# Substitutions in a minibinder against the thioesterase FadM

The starting design was an 81-residue minibinder, modelled with its third helix and a small sheet lying against the strands and loops of its target, the acyl-CoA thioesterase FadM from Alphaproteobacteria. All structures and changes in binding described here came from computation, not experiment.

Target sequence: MTAPMDDDRPMEPEGATIGPQTTPFLHRIRVRWGDCDPAAIAYTPNIPAWALEAIESWWSHHTDHDWYRFNIDRRLGTPFVHMRLDFRAPITPRHALDCEVRMTRLGRTSVTHEVCGYQDGVLCFAGEFVAVFVEAGAMTPMSPPEDVVERIRATAAVPQGAG

Starting binder: MLEDLTDAEIDAMSDEELEAAITEALAEQAAKGEPVPPELERKIRKAAYKRNLAVQFDDKTGEYALYTRDGGPPVFVAKRR

In silico complex, binder last:
Amino acid sequence: MTAPMDDDRPMEPEGATIGPQTTPFLHRIRVRWGDCDPAAIAYTPNIPAWALEAIESWWSHHTDHDWYRFNIDRRLGTPFVHMRLDFRAPITPRHALDCEVRMTRLGRTSVTHEVCGYQDGVLCFAGEFVAVFVEAGAMTPMSPPEDVVERIRATAAVPQGAG
Amino acid sequence: MLEDLTDAEIDAMSDEELEAAITEALAEQAAKGEPVPPELERKIRKAAYKRNLAVQFDDKTGEYALYTRDGGPPVFVAKRR
Repeated sequence: MTAPMDDDRPMEPEGATIGPQTTPFLHRIRVRWGDCDPAAIAYTPNIPAWALEAIESWWSHHTDHDWYRFNIDRRLGTPFVHMRLDFRAPITPRHALDCEVRMTRLGRTSVTHEVCGYQDGVLCFAGEFVAVFVEAGAMTPMSPPEDVVERIRATAAVPQGAG
Repeated sequence: MLEDLTDAEIDAMSDEELEAAITEALAEQAAKGEPVPPELERKIRKAAYKRNLAVQFDDKTGEYALYTRDGGPPVFVAKRR
């Protein structure tokens, strides 16, 4: 009996972490006919796919690296270990799907994003996504590279000076 | 004013009209000191996204803000009393 079931020890990062971003990042998705099922609303599996697309866009914006570049050029992977989605309204092709992406925590070896998707101002889904940093290929846990951390810190702690 | 407009009226607004209506609504809500009503929040988000702006409603800190979608400095800020 070596598993500490009753301890429920939290898996929290120690040391310097970056807390919630205050400014949301926006990613707009065009919803097309082919994204929908016969009920004329988005096929449910597309919703987490769109949320992940929005998170990748967040990475591209803040770090100049999408997931392909991270994995292939940097050997840095960010597999997801937790996804939670709350579905609030149907999604249709009538409007763009506007995804607000906010990093809520950057830990020692993990990162958490919140994604909320809106159509015409109506909340359609809300989700929480936890990824861990790994060396690609080996899938060995690692800390995010310092240059990645610095890019995120520069954009998350103080509003950017773009006009 | 924004809360009195139909969705069709909002859809017909120019970029300048949208930004003005959004900032007026945020300032008015900040002055009231009450949480933003859900239908008004919806209209503000609809208008902001149409204008390609991000909106922040922070009822805990009382800060309502409008940002460009790239996350630069806010184009408008109102603080609740």

On the binder's third helix, R42 hydrogen-bonded to the backbone of target D120, K46 formed a salt bridge with the same aspartate, and R45 paired with target E100. Binder Y49 lay across target L26, D98, E100 and Y118, with hydrogen bonds to target R28 and E100.

From the binder's sheet, A54 rested against target P24 and L26, and Y67 against target T23. In the next loop, R69 and D70 reached target L26 and H61, respectively. Below, residues belong to the binder unless marked as the target's.

## K50R/T68D/R69K/G72T

The variant K50R/T68D/R69K/G72T was predicted to bind more tightly than the starting design and became the current lead. R69 had hydrogen-bonded to the backbone of target L26, but with its positive charge near target R28. K69 gave up that arrangement and bonded through its own backbone to target H61.

Where G72 had only grazed target P159, T72 hydrogen-bonded to the backbone of target A157. R50 remained peripheral, and D68 made no lasting contact. Reduced repulsion and the new bond may both have helped, although neither was tested alone.

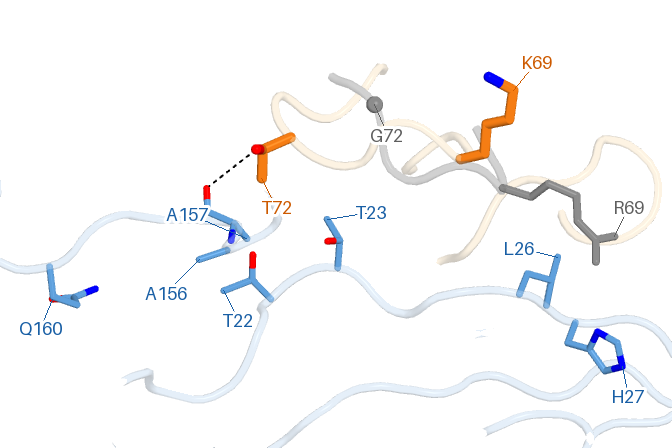
R69K and G72T near target L26, A156 and A157, with old side chains in gray, new ones in orange and target residues in blue. In every panel, a dashed line is a polar contact in that particular model; the discussion ignores those that don't recur across predictions.

## A8E/Q56E/F76Y

With A8E/Q56E/F76Y, the design was predicted to bind far more weakly than the current lead. E56 turned a glancing contact with target R102 into a salt bridge, but K69 lost its backbone bond to target H61. Positions 8 and 76 stayed off the interface, so the contacts hardly explained so large a decline.

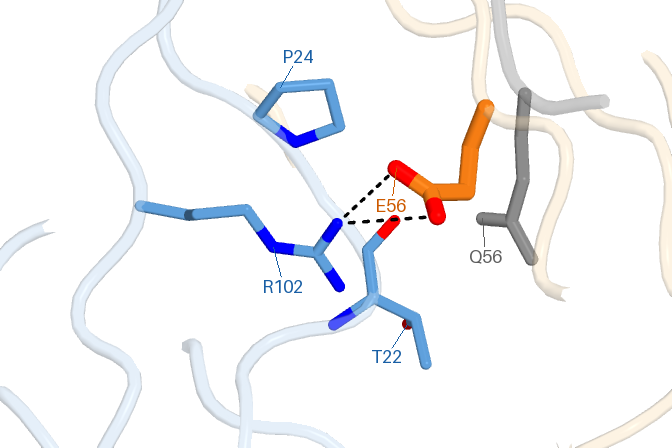
Q56E beside target T22, P24 and R102.

## R45F/Y49Q/Q56E

Predicted binding was much worse for R45F/Y49Q/Q56E. The variant could not be placed reliably on the target, leaving its contacts unknown. Phenylalanine lacks the charge that paired R45 with target E100, and glutamine lacks the broad ring that Y49 laid against target L26 and Y118. Either loss could have undermined the helix's hold.

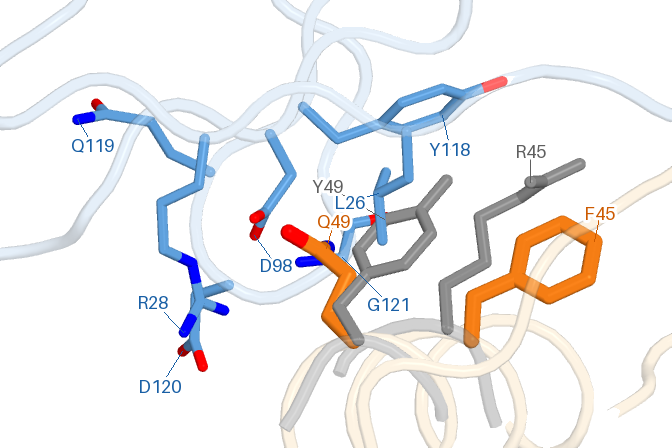
Y49Q and R45F overlaid on the current lead's pose, near target L26, D98 and Y118.

## E19D/R50K/N52G/T72G

The combination E19D/R50K/N52G/T72G was predicted to bind more weakly. Returning position 72 to glycine removed the hydrogen bond to target A157. The loop also rearranged, with K69 moving to target L26 and D70 taking over the bond to target H61. Since the other substituted positions had little or no contact before or after, T72G was the likeliest cause.

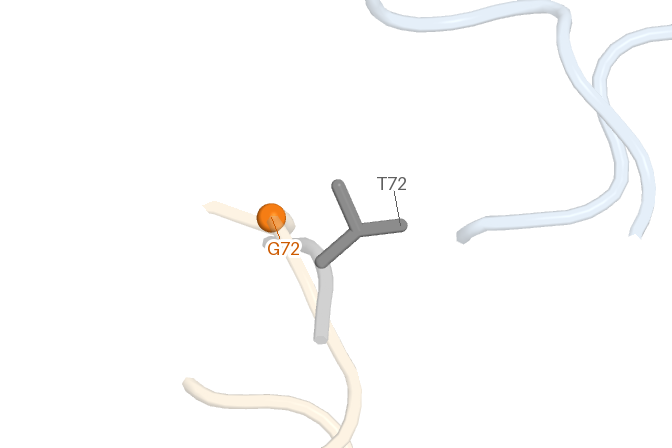
T72G, with the previous binder superimposed on the variant's pose.

## D7N/R42V/A54G

D7N/R42V/A54G was predicted to bind far worse. N7 removed a negative charge near target D120, but V42 lost the arginine's hydrogen bond and salt bridge to that residue, retaining only contact with target G121. G54 no longer rested on target P24.

The binder shifted, gaining hydrogen bonds to target Y118 and R28 while losing the one from K69 to target H61. These gains apparently did not make up for the shortened side chains.

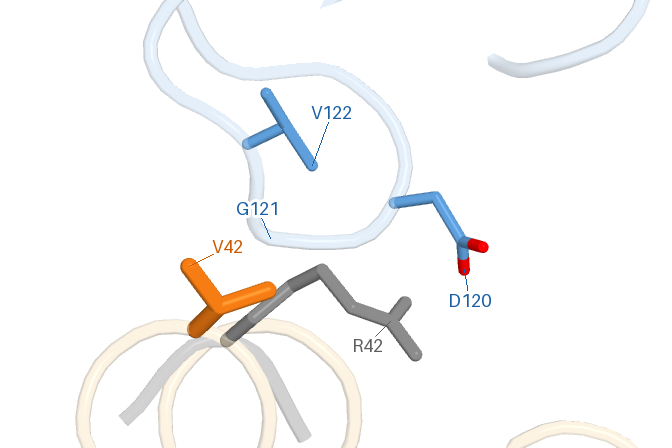
R42V at target D120, G121 and V122.

## K46Q/N52D/Q56G/T72I

Much weaker binding was predicted for K46Q/N52D/Q56G/T72I, and no dependable bound arrangement emerged. Neutral glutamine could not reproduce the salt bridge from K46 to target D120, while isoleucine removed the hydroxyl that may have linked T72 to target A157. These were plausible causes, as N52 and Q56 had only skimmed the surface.

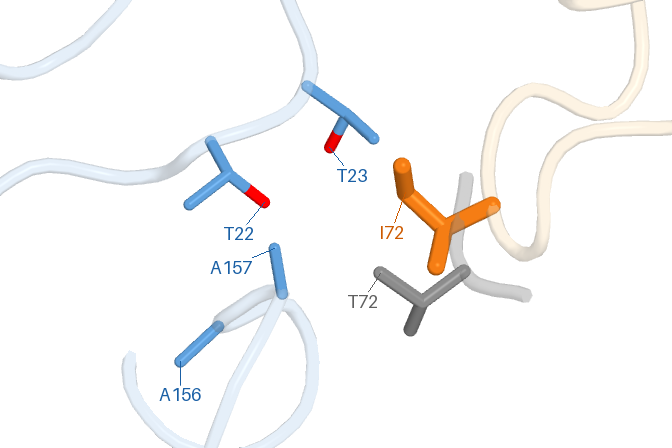
T72I placed in the current lead's pose, near target T23, A156 and A157.

## Y49N/A54L/Q56L/Y67F

The variant Y49N/A54L/Q56L/Y67F was predicted to bind far more weakly. Its position on the target was uncertain, but asparagine seemed too small to cover the patch occupied by Y49. Leucine may also have crowded target P24, against which A54 had fitted. The effects of Q56L and Y67F could not be separated from these.

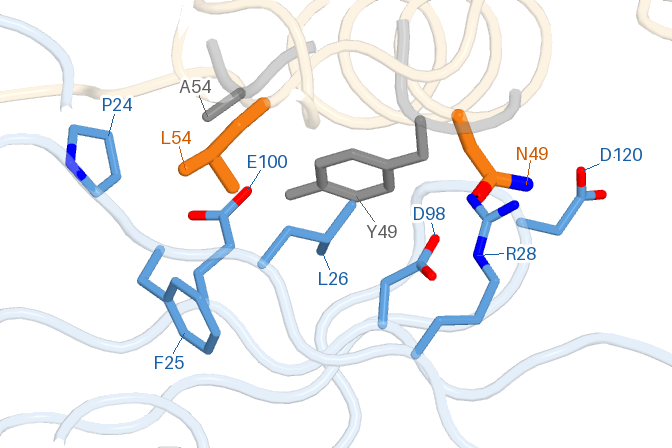
Y49N and A54L with target P24, L26, D98 and E100.

## A8E/V55P/Q56E

A8E/V55P/Q56E was predicted to bind better, and all three substitutions were carried forward. E56 formed a salt bridge with target R102, which glutamine had merely brushed, and A54 gained contact with target L26. P55, like valine, scarcely met target E100, and E8 stayed off the interface.

The same salt bridge had appeared in the much poorer A8E/Q56E/F76Y, so it could not guarantee a gain. The difference lay in adding V55P, omitting F76Y, or both. Proline restricts the backbone and may have held this strand in a suitable shape.

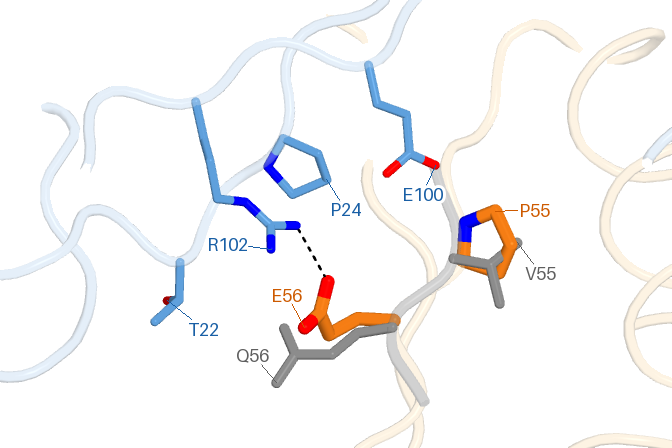
Q56E and V55P near target E100 and R102.

## R42H/K46Q/L53Y/P55R

Against this new lead, R42H/K46Q/L53Y/P55R was predicted to bind much worse. No trustworthy placement was found. Both R42 and K46 had formed salt bridges with target D120, which a shorter, mostly neutral histidine and an uncharged glutamine were unlikely to maintain. Positions 53 and 55 had made little contact, though their replacement could have altered the local fold.

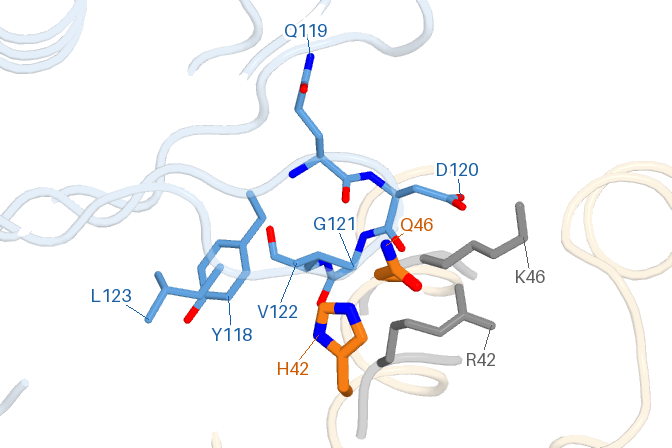
R42H and K46Q overlaid on the current lead's pose, around target D120, G121 and V122.

## E19D/N52G/F57L/V75I

Tighter binding was predicted for E19D/N52G/F57L/V75I, which became the current lead. The contacts did not explain the gain: position 52 still only grazed target L26, the other three had no persistent partner, and A54 lost its contact with target L26. Because E19D and N52G had also appeared in an earlier, poorer variant, this result added to the suspicion that T72G or R50K had caused that decline.

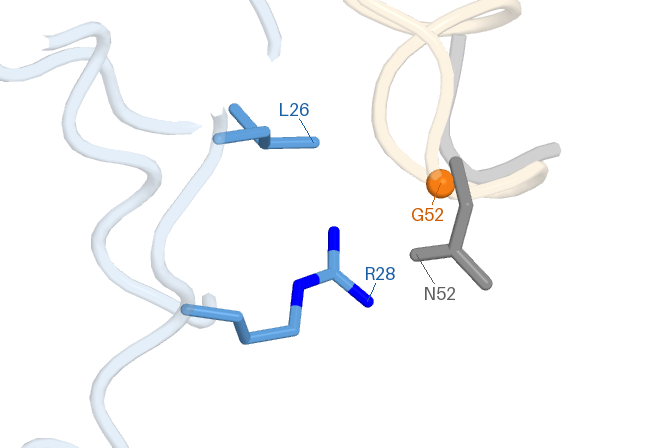
N52G beside target L26 and R28.

## D7Q/A54V/Y67K/K69R

With D7Q/A54V/Y67K/K69R, predicted binding became far weaker, and the modelled complex was too uncertain to interpret. In the current lead, A54 sat against target P24 and E100, and the Y67 ring against target T23 and P24. A branched valine and a flexible, charged lysine may have spoiled that fit. R69 might also have restored the repulsion with target R28.

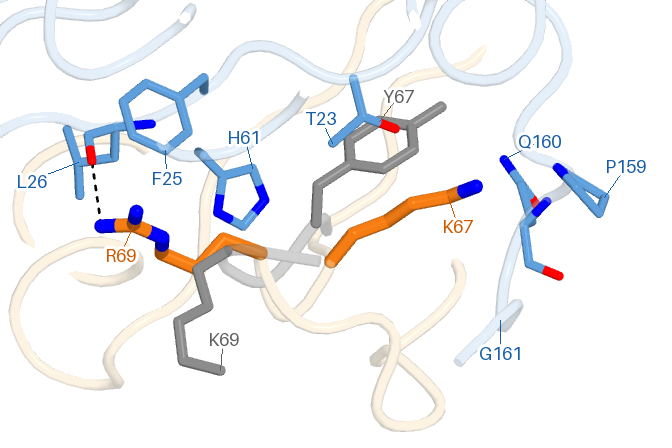
K69R and Y67K with target T23, L26 and H61.

## R45I/A54V/K69N

R45I/A54V/K69N was predicted to bind far worse and had no well-defined position on the target. Isoleucine could not replace the salt bridge from R45 to target E100, and valine again added bulk beside target P24. Whether N69 preserved the lysine's contact with target H61 was unknown.

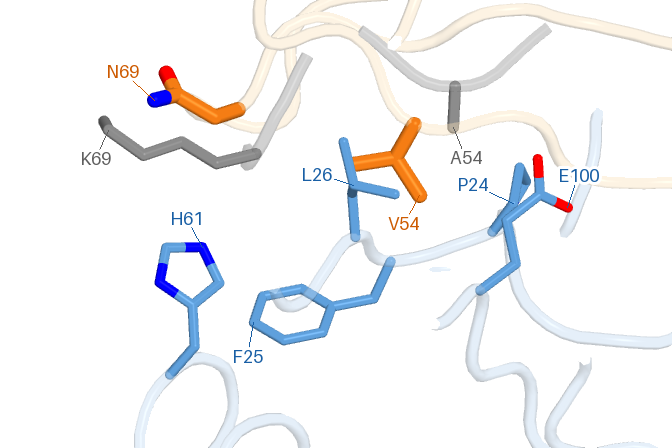
K69N and A54V set in the current lead's pose, near target P24, H61 and E100.

## K46Y/L53F/G71A

The prediction for K46Y/L53F/G71A was much weaker binding, with no reliable geometry. Tyrosine removed the positive charge that K46 had presented to target D120, the most evident loss. L53 and G71 had been marginal to the interface, although replacing a loop glycine can also strain the backbone.

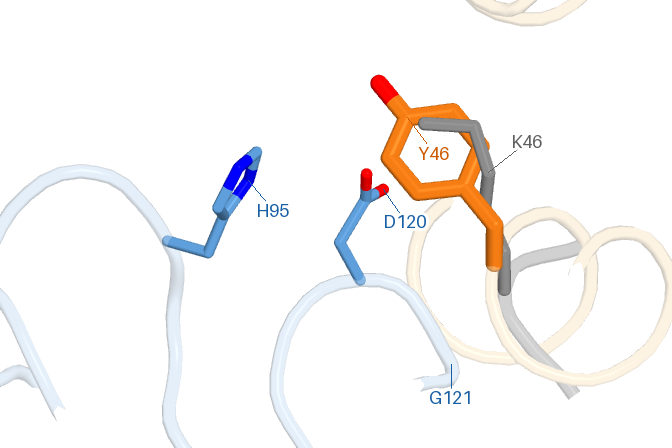
K46Y superimposed on the current lead's pose, near target H95, D120 and G121.

## R42G/R45F/Y49F

The variant R42G/R45F/Y49F was predicted to bind much more weakly, and its contacts could not be established. It lacked the arginines that had paired with target D120 and E100, as well as the hydroxyl with which Y49 probably bonded to target E100. Aromatic bulk apparently could not stand in for polar pairing on this acidic surface.

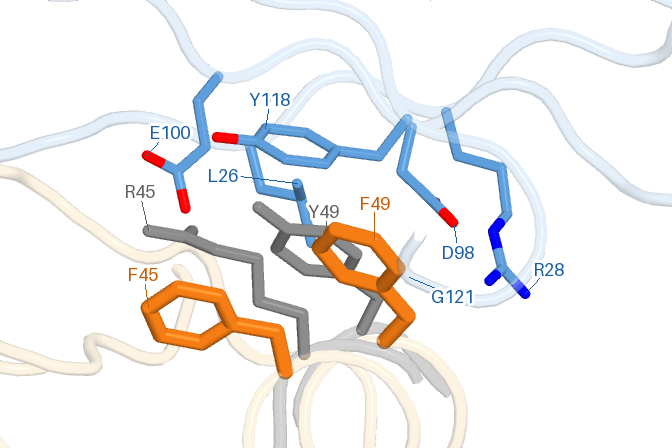
Y49F and R45F in the current lead's pose, near target L26, E100 and Y118.

## K46R/R50V/Y67I

Far worse binding was predicted for K46R/R50V/Y67I, which could not be positioned with confidence. Arginine kept the charge of K46, so loss of charge opposite target D120 was no explanation here. Its different shape, the removal of the Y67 ring from target T23 and P24, or valine's poor suitability for a helix at position 50 could each have contributed.

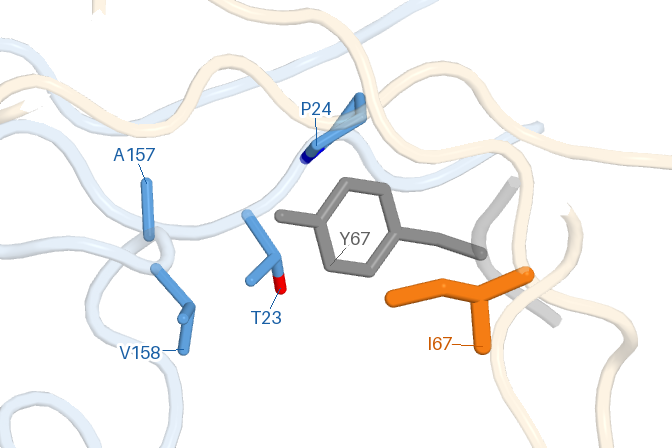
Y67I overlaid on the current lead's pose, beside target T23 and P24.

## R42N/E56D/K69N/D70T

R42N/E56D/K69N/D70T was predicted to bind worse and was not kept. D56 preserved the salt bridge with target R102, and T70 remained marginal. N69 retained the backbone bond to target H61 while adding contacts with target F25 and L26. However, N42 no longer engaged target D120 or V122, and T72 lost its hydrogen bond, which in the current lead went to the backbone of target A156. Those losses probably outweighed the additions.

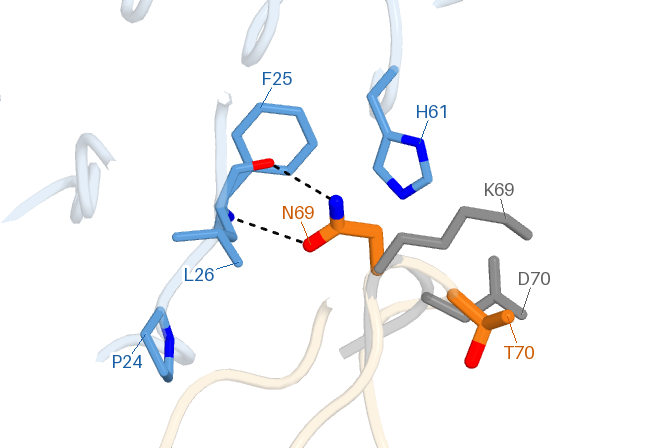
K69N and D70T near target F25, L26 and H61.

## The resulting design and its interface

The best design combined K50R/T68D/R69K/G72T, A8E/V55P/Q56E and E19D/N52G/F57L/V75I. It was predicted to bind far more tightly than the starting design, and its interface was modelled with confidence.

Final binder: MLEDLTDEEIDAMSDEELDAAITEALAEQAAKGEPVPPELERKIRKAAYRRGLAPELDDKTGEYALYDKDGTPPIFVAKRR

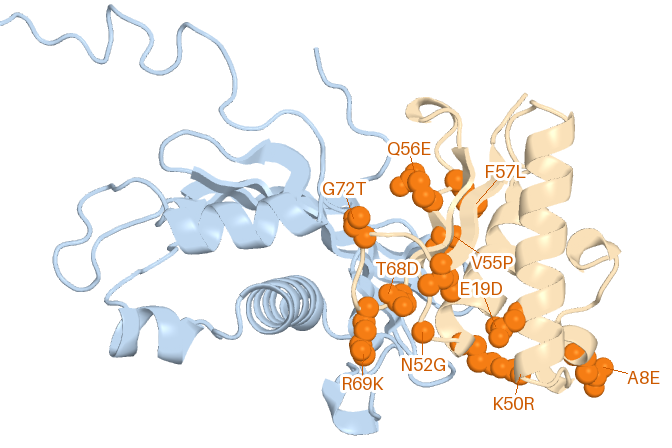
The whole final complex, with the target in pale blue, the binder in pale orange and side chains that differ from the start as orange spheres.

The predictions favored a helix offering long, positive side chains to the target's acids: R42 and K46 for target D120, and R45 for target E100. Beside them, Y49 supplied both a broad ring and a hydrogen bond. Around this core, they favored a small alanine at 54, an aromatic ring at 67 and, in the company of P55, an acid at 56 facing target R102. In the loop, the preferred pair was K69 against target H61 and a polar T72 reaching the backbone at target A156 or A157.

The changes to avoid, by these predictions, were removing the helix's positive charges, replacing Y49 or Y67, resizing position 54 and giving up the threonine at 72. Every variant carried several substitutions, so these preferences remained inferences about individual residues. Even so, no variant that altered position 42, 45, 46 or 49 improved on its lead, whatever it gained elsewhere.